Editing a nanobody against a bacterial DUF411 domain-containing protein

The target, a bacterial DUF411 domain-containing protein: MVTVYLASLPSVQAAETVDATLYKNPSCRCCDQYAAYLRQYDYEIKVTETPNLRQFKAEHGVPSRLQSCHTMLLDGYVIEGHVPVGVINKLLDERPEIRGVSLPGMPQGSPGMSGQKREPFVIYAITDDEMSIYATD

The starting nanobody, numbered sequentially like the target: QVQLVESGGGLVQAGGSLRLSCAASGSISSIDFMGWYRQAPGKERELVAAILSDSGSTYYADSVKGRFTISRDNAKNTVYLQMNSLKPEDTAVYYCAALDFRLFKTYWGQGTQVTVSS

In silico complex, binder last:
């Protein structure tokens, strides 16, 4: 009589990490570097390529003047662009009633970008109404 | 293409007031943001107050909330910073700035010194 032991798959223990999906154009290198940056801070980042990133940004309420090279969805918030992890931590601590935050463009020295930082970053709140400043870094 | 000229700095006793002015000229119709930064010796430049062109929404650093007021006179293309209840910690060079998000460009003034004596 042969007894077969069915090894149960190890259950994934509930992680303390925050799930995030970063949407990019297929060839965006700075987007991959930004994902790597966030992983150093224990964020679990899934990177998804989309050919229709412009439409995706519009559907998630990212105004054209606040757009960057990638859009990330993180725990119910939109994170547009190379937002420093300190600002993401502040956002998740405060949980404001906003759609998300943006660091527009690709500022030199921002996370995932090369070059020296030349001035403070200004991070904007993404809302349904008027534009406002959320934080500086 | 955008020029910013600050004025109104000086020496003042703690508890006193100053009003800074920043006159903008050139291609100002594309500016999304005007504001005041400051830089104290040995410190990094920080945003103190801002006013957004579209909404008129204002921003203040926590260290100046309730003491500083930013305002705009569109007829003169001038932004003001009213600084009340000044503290020695407010001593810095104050810079006017204008941001154009489309060009990802910041225009800076030359700076005006504010010195608050105790």
């Amino acid at each position: 009589m042969v007894t077969v032991y069915l090894a149960s798959l190890p259950s994934v223990q509930a992680a303390e990490t925050v799930d995030a999906t970063l949407y990019k154009n297929p060839s965006c290198r700075c987007c991959d570097q930004y994902a790597a940056y966030l992983r150093q801070y224990d964020y679990e980042i899934k990177v998804t390529e989309t050919p229709n990133l412009r439409q995706f940004k519009a559907e998630h309420g990212v105004p054209s003047r606040l757009q960057s090279c990638h859009t990330m969805l993180l725990d119910g918030y939109v994170i547009e662009g190379h937002v420093p992890v300190g600002v993401i931590n502040k956002l998740l601590d405060e949980r404001p009633e906003i759609r998300g935050v943006s660091l527009p463009g690709m500022p030199q020295g921002s996370p995932g970008m090369s070059g020296q930082k030349r001035e403070p970053f200004v991070i904007y709140a993404i809302t349904d109404d008027e534009m406002s400043i959320y934080a500086t870094d | 293409q955008v020029q910013l000229v600050e004025s109104g700095g000086g020496l003042v006793q703690a508890g006193g007031s100053l009003r800074l002015s920043c006159a903008a000229s050139g291609s100002i119709s594309s500016i999304d943001f005007m504001g005041w930064y400051r830089q104290a010796p040995g410190k990094e430049r920080e945003l103190v107050a801002a006013i957004l062109s579209d909404s008129g929404s204002t921003y203040y650093a926590d260290s100046v909330k309730g003491r500083f007021t930013i305002s705009r006179d569109n007829a003169k293309n001038t932004v003001y910073l009213q600084m009340n209840s000044l503290k020695p910690e407010d001593t810095a060079v104050y810079y006017c700035a204008a941001l154009d998000f489309r060009l990802f460009k910041t225009y800076w003034g030359q700076g005006t010194q504010v010195t608050v004596s105790s």

All structures and binding outcomes here were predicted by computer, and none was measured.

The first round made three edits to the binder: Leu52→Asp, Ser57→Gly and Thr106→Phe. The predicted outcome was a large decline in binding, with no reliable bound structure. Leu52 in CDR2 had rested against the target's Met131 and Ser132, which Ser57 only grazed, and Thr106 in CDR3 had hydrogen-bonded to the target's Glu119. A charge beside methionine and the loss of that hydrogen bond were both plausible costs, but could not be separated. The starting design remained the incumbent.

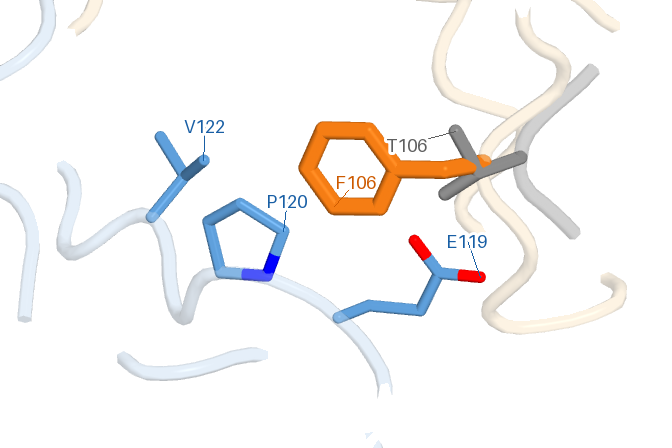
Thr106→Phe near the target's Glu119, Pro120 and Val122, with the old side chain in gray, the new one in orange and target residues in blue. In every panel, a dashed line is a polar contact in that particular model; the discussion ignores those that don't recur across predictions.

When Ser57→Asp was applied alone, binding was predicted to weaken sharply, and the model could not place the binder with confidence. Since serine had only brushed the target's Met131 and Ser132, the trouble probably lay in what aspartate added: a negative charge near backbone carbonyls and the target's acidic Glu130. The edit was dropped.

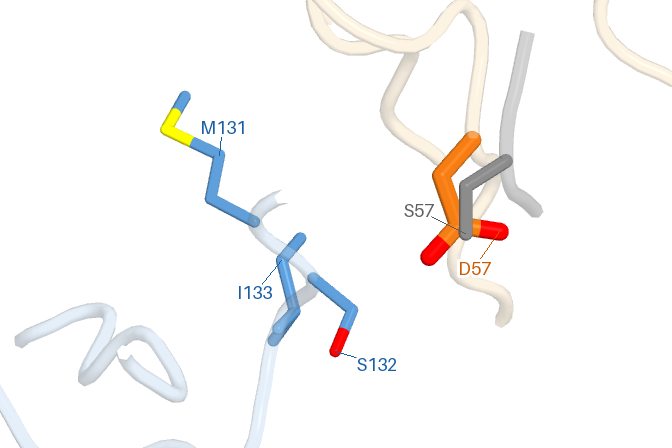
Ser57→Asp beside the target's Met131, Ser132 and Ile133.

The variant with Leu52→Tyr, Asp54→Ala and Asp100→Glu had a much lower predicted affinity and no dependable binding mode. Tyrosine brought a polar-tipped ring to leucine's place against the target's Met131 and Ser132, while alanine removed a CDR2 charge that had lightly touched the target's Arg65. Asp100 in CDR3 had made no consistent contact. No single edit could be blamed, and none was kept.

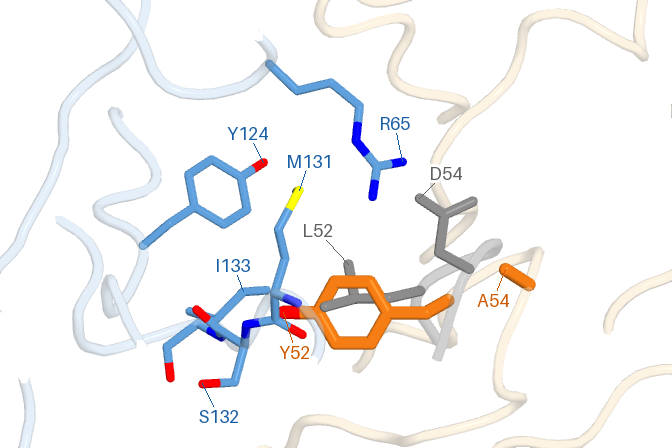
Leu52→Tyr and Asp54→Ala with the target's Arg65, Tyr124 and Met131 to Ile133.

The Tyr59→His variant was predicted to bind the target worse than the incumbent. Tyr59 in CDR2 had lain across the target's Ile133 and Thr136, whereas histidine reached only Ile133. The smaller, more polar ring apparently covered this patch less well, so tyrosine stayed.

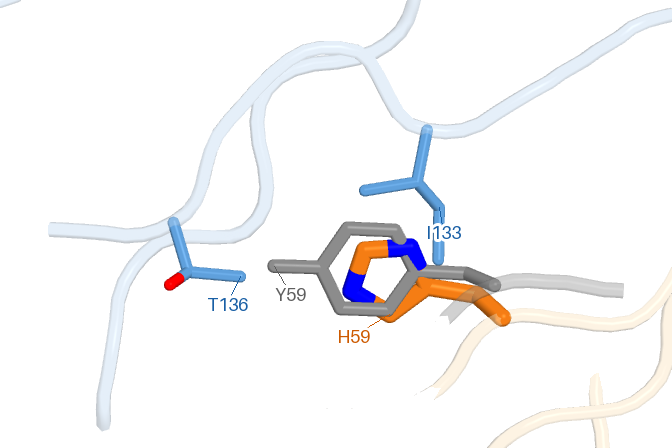
Tyr59→His next to the target's Ile133 and Thr136.

Put simply, the next set, Asp54→Thr, Leu99→Ile and Thr106→Arg, made the modelled binder stick less tightly. Arg106 formed a salt bridge with the target's Glu119 and a hydrogen bond to the backbone of Pro120. Thr54 leaned on the target's Arg65, and Ile99 in CDR3 skimmed Tyr124 just as leucine had. Elsewhere, the binder's Leu52 and Ser57 gained packing against Tyr124 and Ser132 respectively, while its Phe101 lost the target's Leu66. These mostly attractive contacts did not explain the decline, a reminder that a new salt bridge guarantees nothing. The incumbent stood.

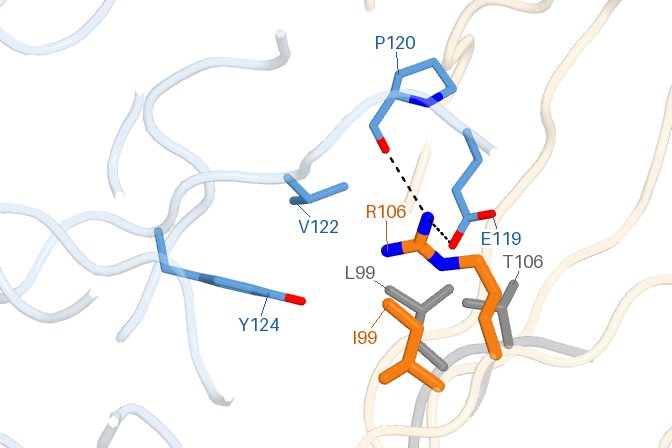
Thr106→Arg and Leu99→Ile with the target's Glu119, Pro120, Val122 and Tyr124.

Round six made one edit, Leu52→Trp. The computed outcome was a steep decline, with no trustworthy complex. Tryptophan's double ring was probably too bulky for the space leucine had occupied against the target's Met131 and Ser132, and the edit was discarded.

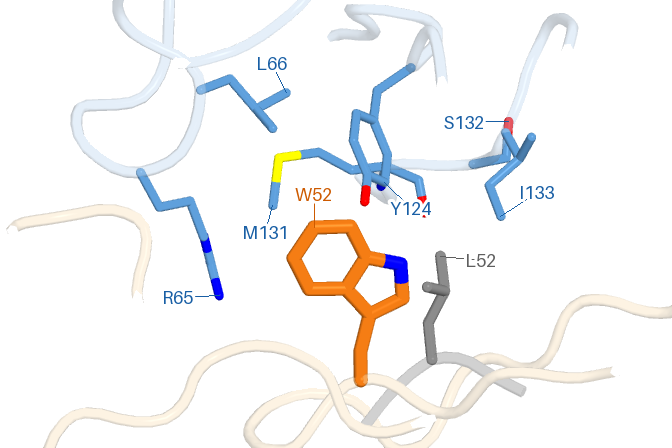
Leu52→Trp among the target's Arg65, Leu66, Tyr124 and Met131 to Ile133.

With Phe33→Leu, Ser55→Asn and Thr106→Asp applied together, binding was expected to weaken greatly, and no convincing docked structure emerged. Phe33 in CDR1 had covered the target's Val122 and Ile133. Ser55 in CDR2 had sat against the target's Glu130 and hydrogen-bonded to the Met131 backbone. Both contacts were put at risk, and Asp106 placed a negative charge where threonine had bonded to Glu119. Repulsion there was a reasonable but unproven suspect. All three edits were dropped.

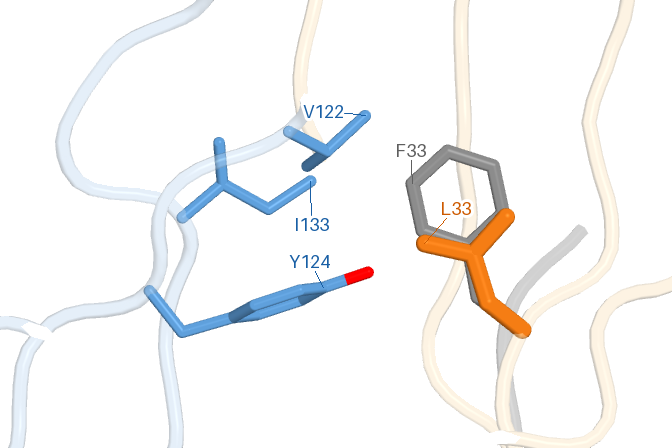
Phe33→Leu near the target's Val122, Tyr124 and Ile133.

For the variant carrying Phe33→Arg, Leu52→Phe and Asp54→Lys, predicted affinity fell a long way, leaving the binder's position uncertain. Arginine put a long, charged side chain at the target's hydrophobic Val122 and Ile133, lysine put a positive charge near its Arg65, and phenylalanine enlarged the residue facing Met131 and Ser132. The result judged only the combination, and the incumbent was unchanged.

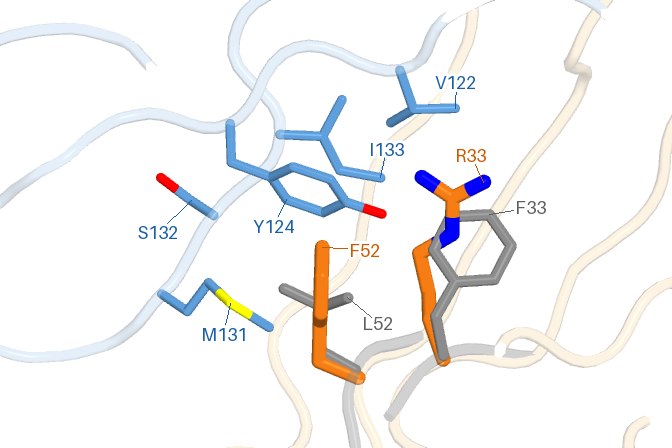
Leu52→Phe and Phe33→Arg, laid onto the earlier design's pose, with the target's Val122, Tyr124 and Met131 to Ile133.

The Ser57→Asn variant was predicted to bind about as well as the incumbent. Asparagine turned serine's glancing contact into a hydrogen bond with the backbone of the target's Met131, while the binder's Thr106 lost its packing against Glu119. With no net gain, serine stayed. Asparagine is close to aspartate in size but neutral and able to donate hydrogen bonds, which suggested that round two had been a problem of charge more than room.

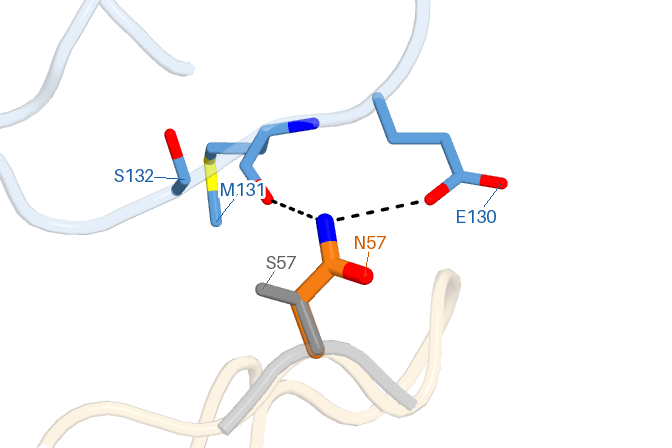
Ser57→Asn beside the target's Glu130, Met131 and Ser132.

Taken together, Phe33→Asn, Ser55→Arg and Tyr59→Ile made the binder stick far less tightly in the prediction, which offered no credible complex. The set replaced both rings that had touched the target's Ile133 with shorter side chains, and put a bulky arginine where serine had bonded to the Met131 backbone. Any of these could have mattered, and none went forward.

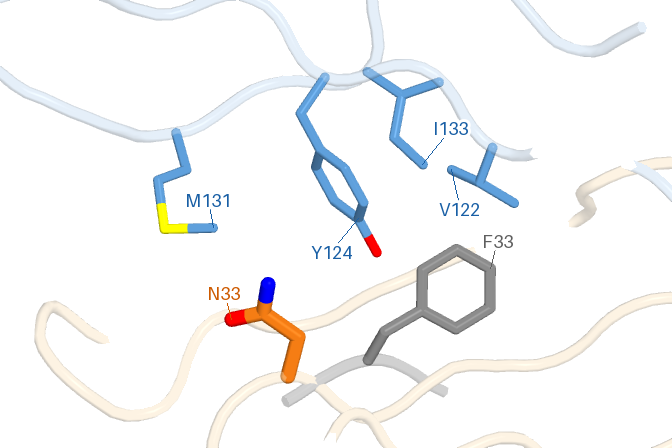
Phe33→Asn with the target's Val122, Tyr124, Met131 and Ile133.

Round eleven made the edit Leu52→Phe on its own. The predicted outcome was an improvement. Phenylalanine kept leucine's contacts with the target's Met131 and Ser132 and also reached Tyr124 and Ile133. A single nonpolar ring seemed to fill a space that leucine underfilled and tryptophan overcrowded. The same edit had been part of round eight, so that decline probably came from its companions or from the combination. This variant became the incumbent.

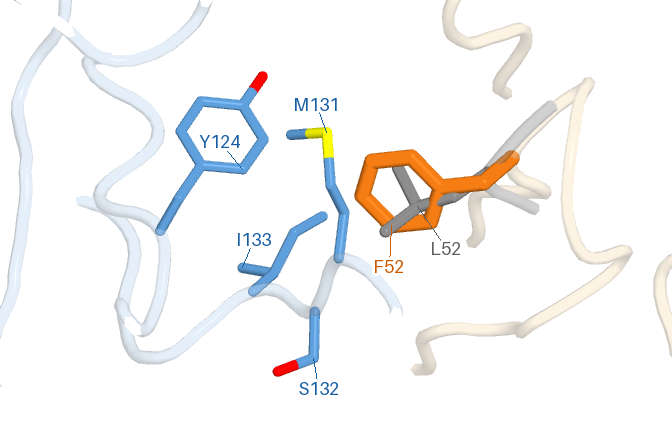
Leu52→Phe against the target's Tyr124, Met131, Ser132 and Ile133.

When Leu99→Arg, Leu103→Lys and Phe104→Gly were applied to CDR3, modelled binding persisted more or less unchanged. Arg99 traded a faint touch on the target's Tyr124 for a salt bridge with Glu119. Gly104 gave up the ring's contact with the target's Pro104 and Gly105, and the binder's framework Arg45 lost its contact with Pro120. Position 103 made no lasting contact before or after. Gains and losses may have cancelled, and the incumbent stayed.

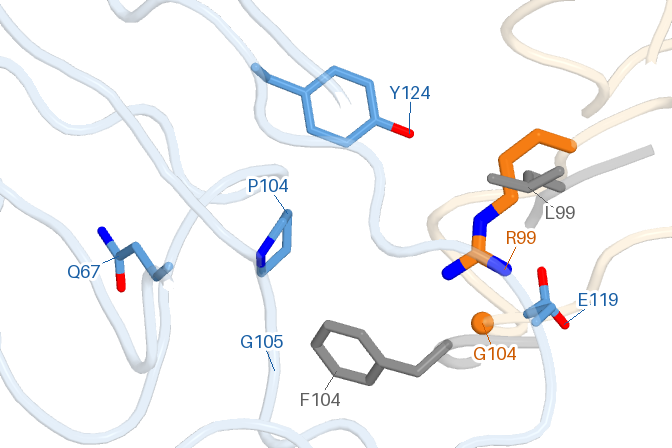
Phe104→Gly and Leu99→Arg with the target's Gln67, Pro104, Gly105, Glu119 and Tyr124.

The Ser55→Asp variant's predicted affinity decreased drastically, and the model found no secure placement for it. In the incumbent, Ser55 lay directly against the target's Glu130, so aspartate would have brought two negative charges together. Size may also have mattered, since the earlier sets with asparagine or arginine here had fared as badly. Serine was retained.

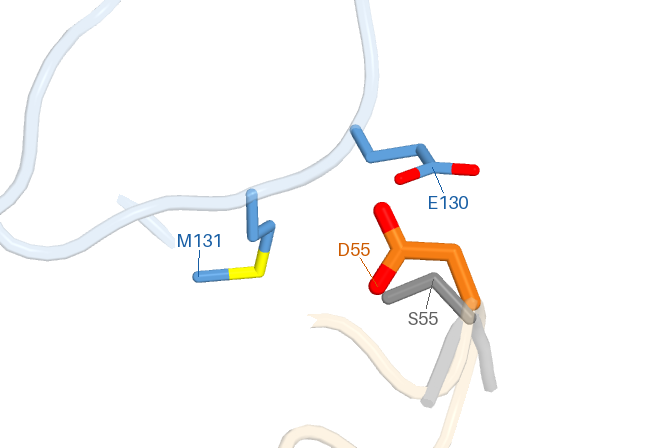
Ser55→Asp, laid onto the earlier design's pose, near the target's Glu130 and Met131.

The Asp54→Gly variant was expected to bind much worse, again without a reliable bound structure. The binder's Asp54 had hardly reached the target's Arg65 at the start, but in the Phe52 incumbent the two formed a salt bridge. Glycine removed that pairing and may also have loosened CDR2. Every earlier set that replaced this aspartate had declined too, though with other edits involved. Asp54 stayed.

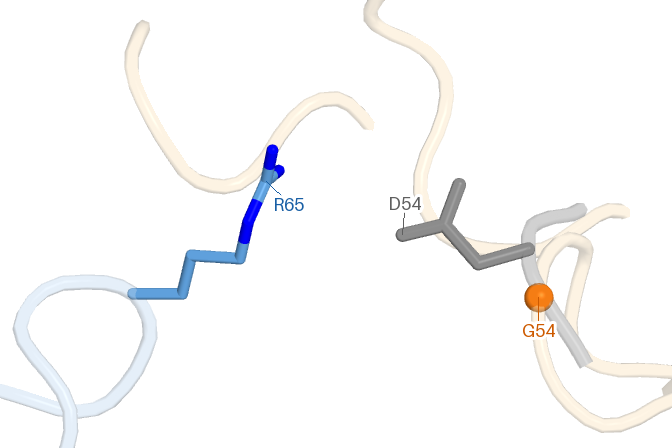
Asp54→Gly opposite the target's Arg65.

In short, the next trio, Phe52→Tyr, Phe104→Met and Thr106→Glu, left the modelled binder sticking far less tightly, with no well-defined complex. Tyrosine added a hydroxyl to the ring nestled among the target's Tyr124 and Met131 to Ile133. Methionine replaced the ring on the target's Pro104 and Gly105, and glutamate put a like charge where threonine had bonded to Glu119. A buried hydroxyl and charge repulsion were both plausible causes, but neither was isolated. The set was dropped.

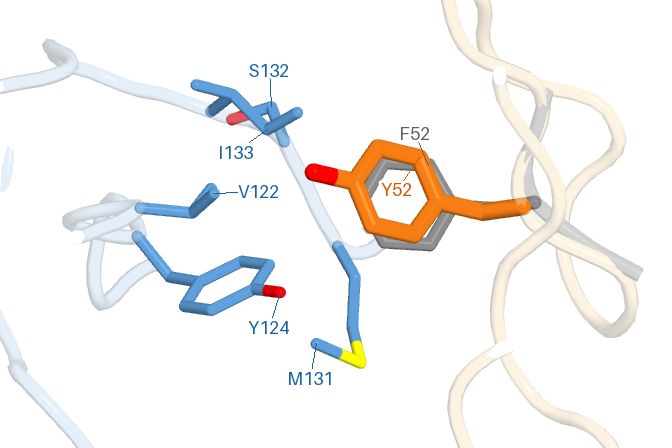
Phe52→Tyr, laid onto the earlier design's pose, with the target's Val122, Tyr124 and Met131 to Ile133.

Round sixteen made the edit Phe33→Gln in CDR1. The computed outcome was an improvement. In the incumbent, Phe33 had pressed against the target's Tyr124 and Ile133. Glutamine let go of Ile133 but stayed against Tyr124 and added a hydrogen bond to it. With the binder's Phe52 now covering Ile133, a polar partner for the tyrosine was perhaps worth more than another ring. Leucine, arginine and asparagine had been tried here only in sets and on an older design, so they were not clean comparisons. The Gln33 variant became the incumbent.

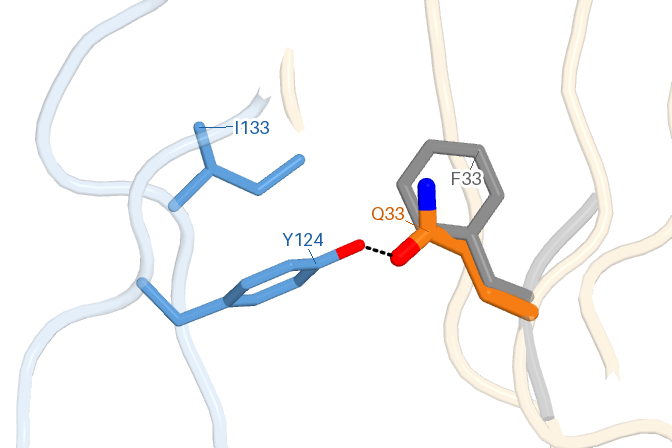
Phe33→Gln next to the target's Tyr124 and Ile133.

When Leu99→Arg, Phe101→Leu and Arg102→Ala were applied to CDR3, binding was predicted to strengthen. Where leucine had only skimmed the target's Tyr124, Arg99 hydrogen-bonded to it and lay along Val122, a different role from its salt bridge in round twelve. Leu101 kept phenylalanine's contacts with the target's Arg65, Tyr124 and Met131, and position 102 had no stable contact either way. The binder's framework Leu47 lost its contact with Val122. Arg99 was the most visible change, but the credit belonged to the set, which was carried forward whole.

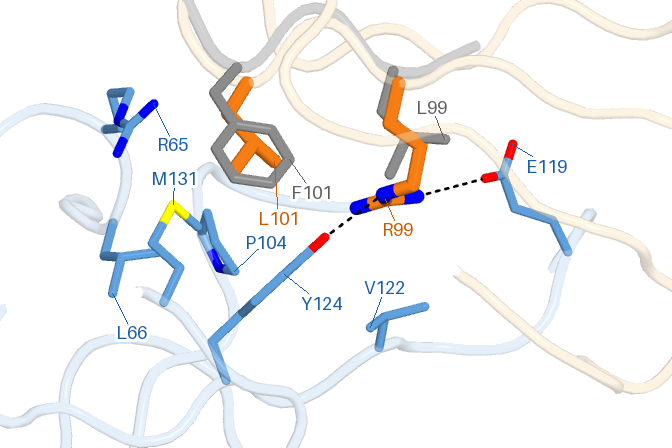
Phe101→Leu and Leu99→Arg with the target's Arg65, Leu66, Pro104, Glu119, Val122, Tyr124 and Met131.

That variant was the best overall, with a confidently modelled interface and far better predicted binding than the start. It carried Phe33→Gln, Leu52→Phe, Leu99→Arg, Phe101→Leu and Arg102→Ala.

The final sequence: QVQLVESGGGLVQAGGSLRLSCAASGSISSIDQMGWYRQAPGKERELVAAIFSDSGSTYYADSVKGRFTISRDNAKNTVYLQMNSLKPEDTAVYYCAARDLALFKTYWGQGTQVTVSS

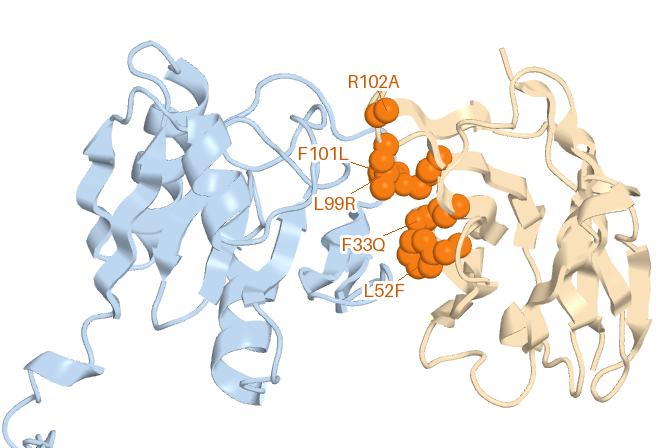
The final complex, with the target in pale blue, the binder in pale orange and side chains that differ from the start as orange spheres.

For this target, the predictions favored nonpolar cover over its Tyr124, Met131 and Ile133, together with hydrogen bonds to Tyr124. On the binder, that meant phenylalanine at 52, a hydrophobic residue such as leucine at 101, and tyrosine at 59 to span Ile133 and Thr136. Gln33 and Arg99 supplied the hydrogen bonds, although only glutamine's benefit was shown alone.

Around that center, the predictions favored acidic residues facing the target's Arg65, where the binder's Asp54 and Asp32 both ended up in salt bridges. Near the target's Glu130 they favored small neutral residues: serine at 55, and serine or asparagine at 57. Thr106 hydrogen-bonded to the target's Glu119, and no set that replaced it did as well. The binder's framework also took part, with Tyr37 and Arg45 on Pro120, Leu47 on Thr136 and Trp108 on Glu119. Its Phe104 covered the target's Pro104 and Gly105, but could be lost in one set at no net predicted cost.

The clearest things to avoid in the binder, each predicted from a single edit, were tryptophan at 52, aspartate at 55 or 57, glycine at 54 and histidine at 59. Tyrosine or aspartate at 52 and acidic residues at 106 also looked unfavorable, though only in combination with other edits.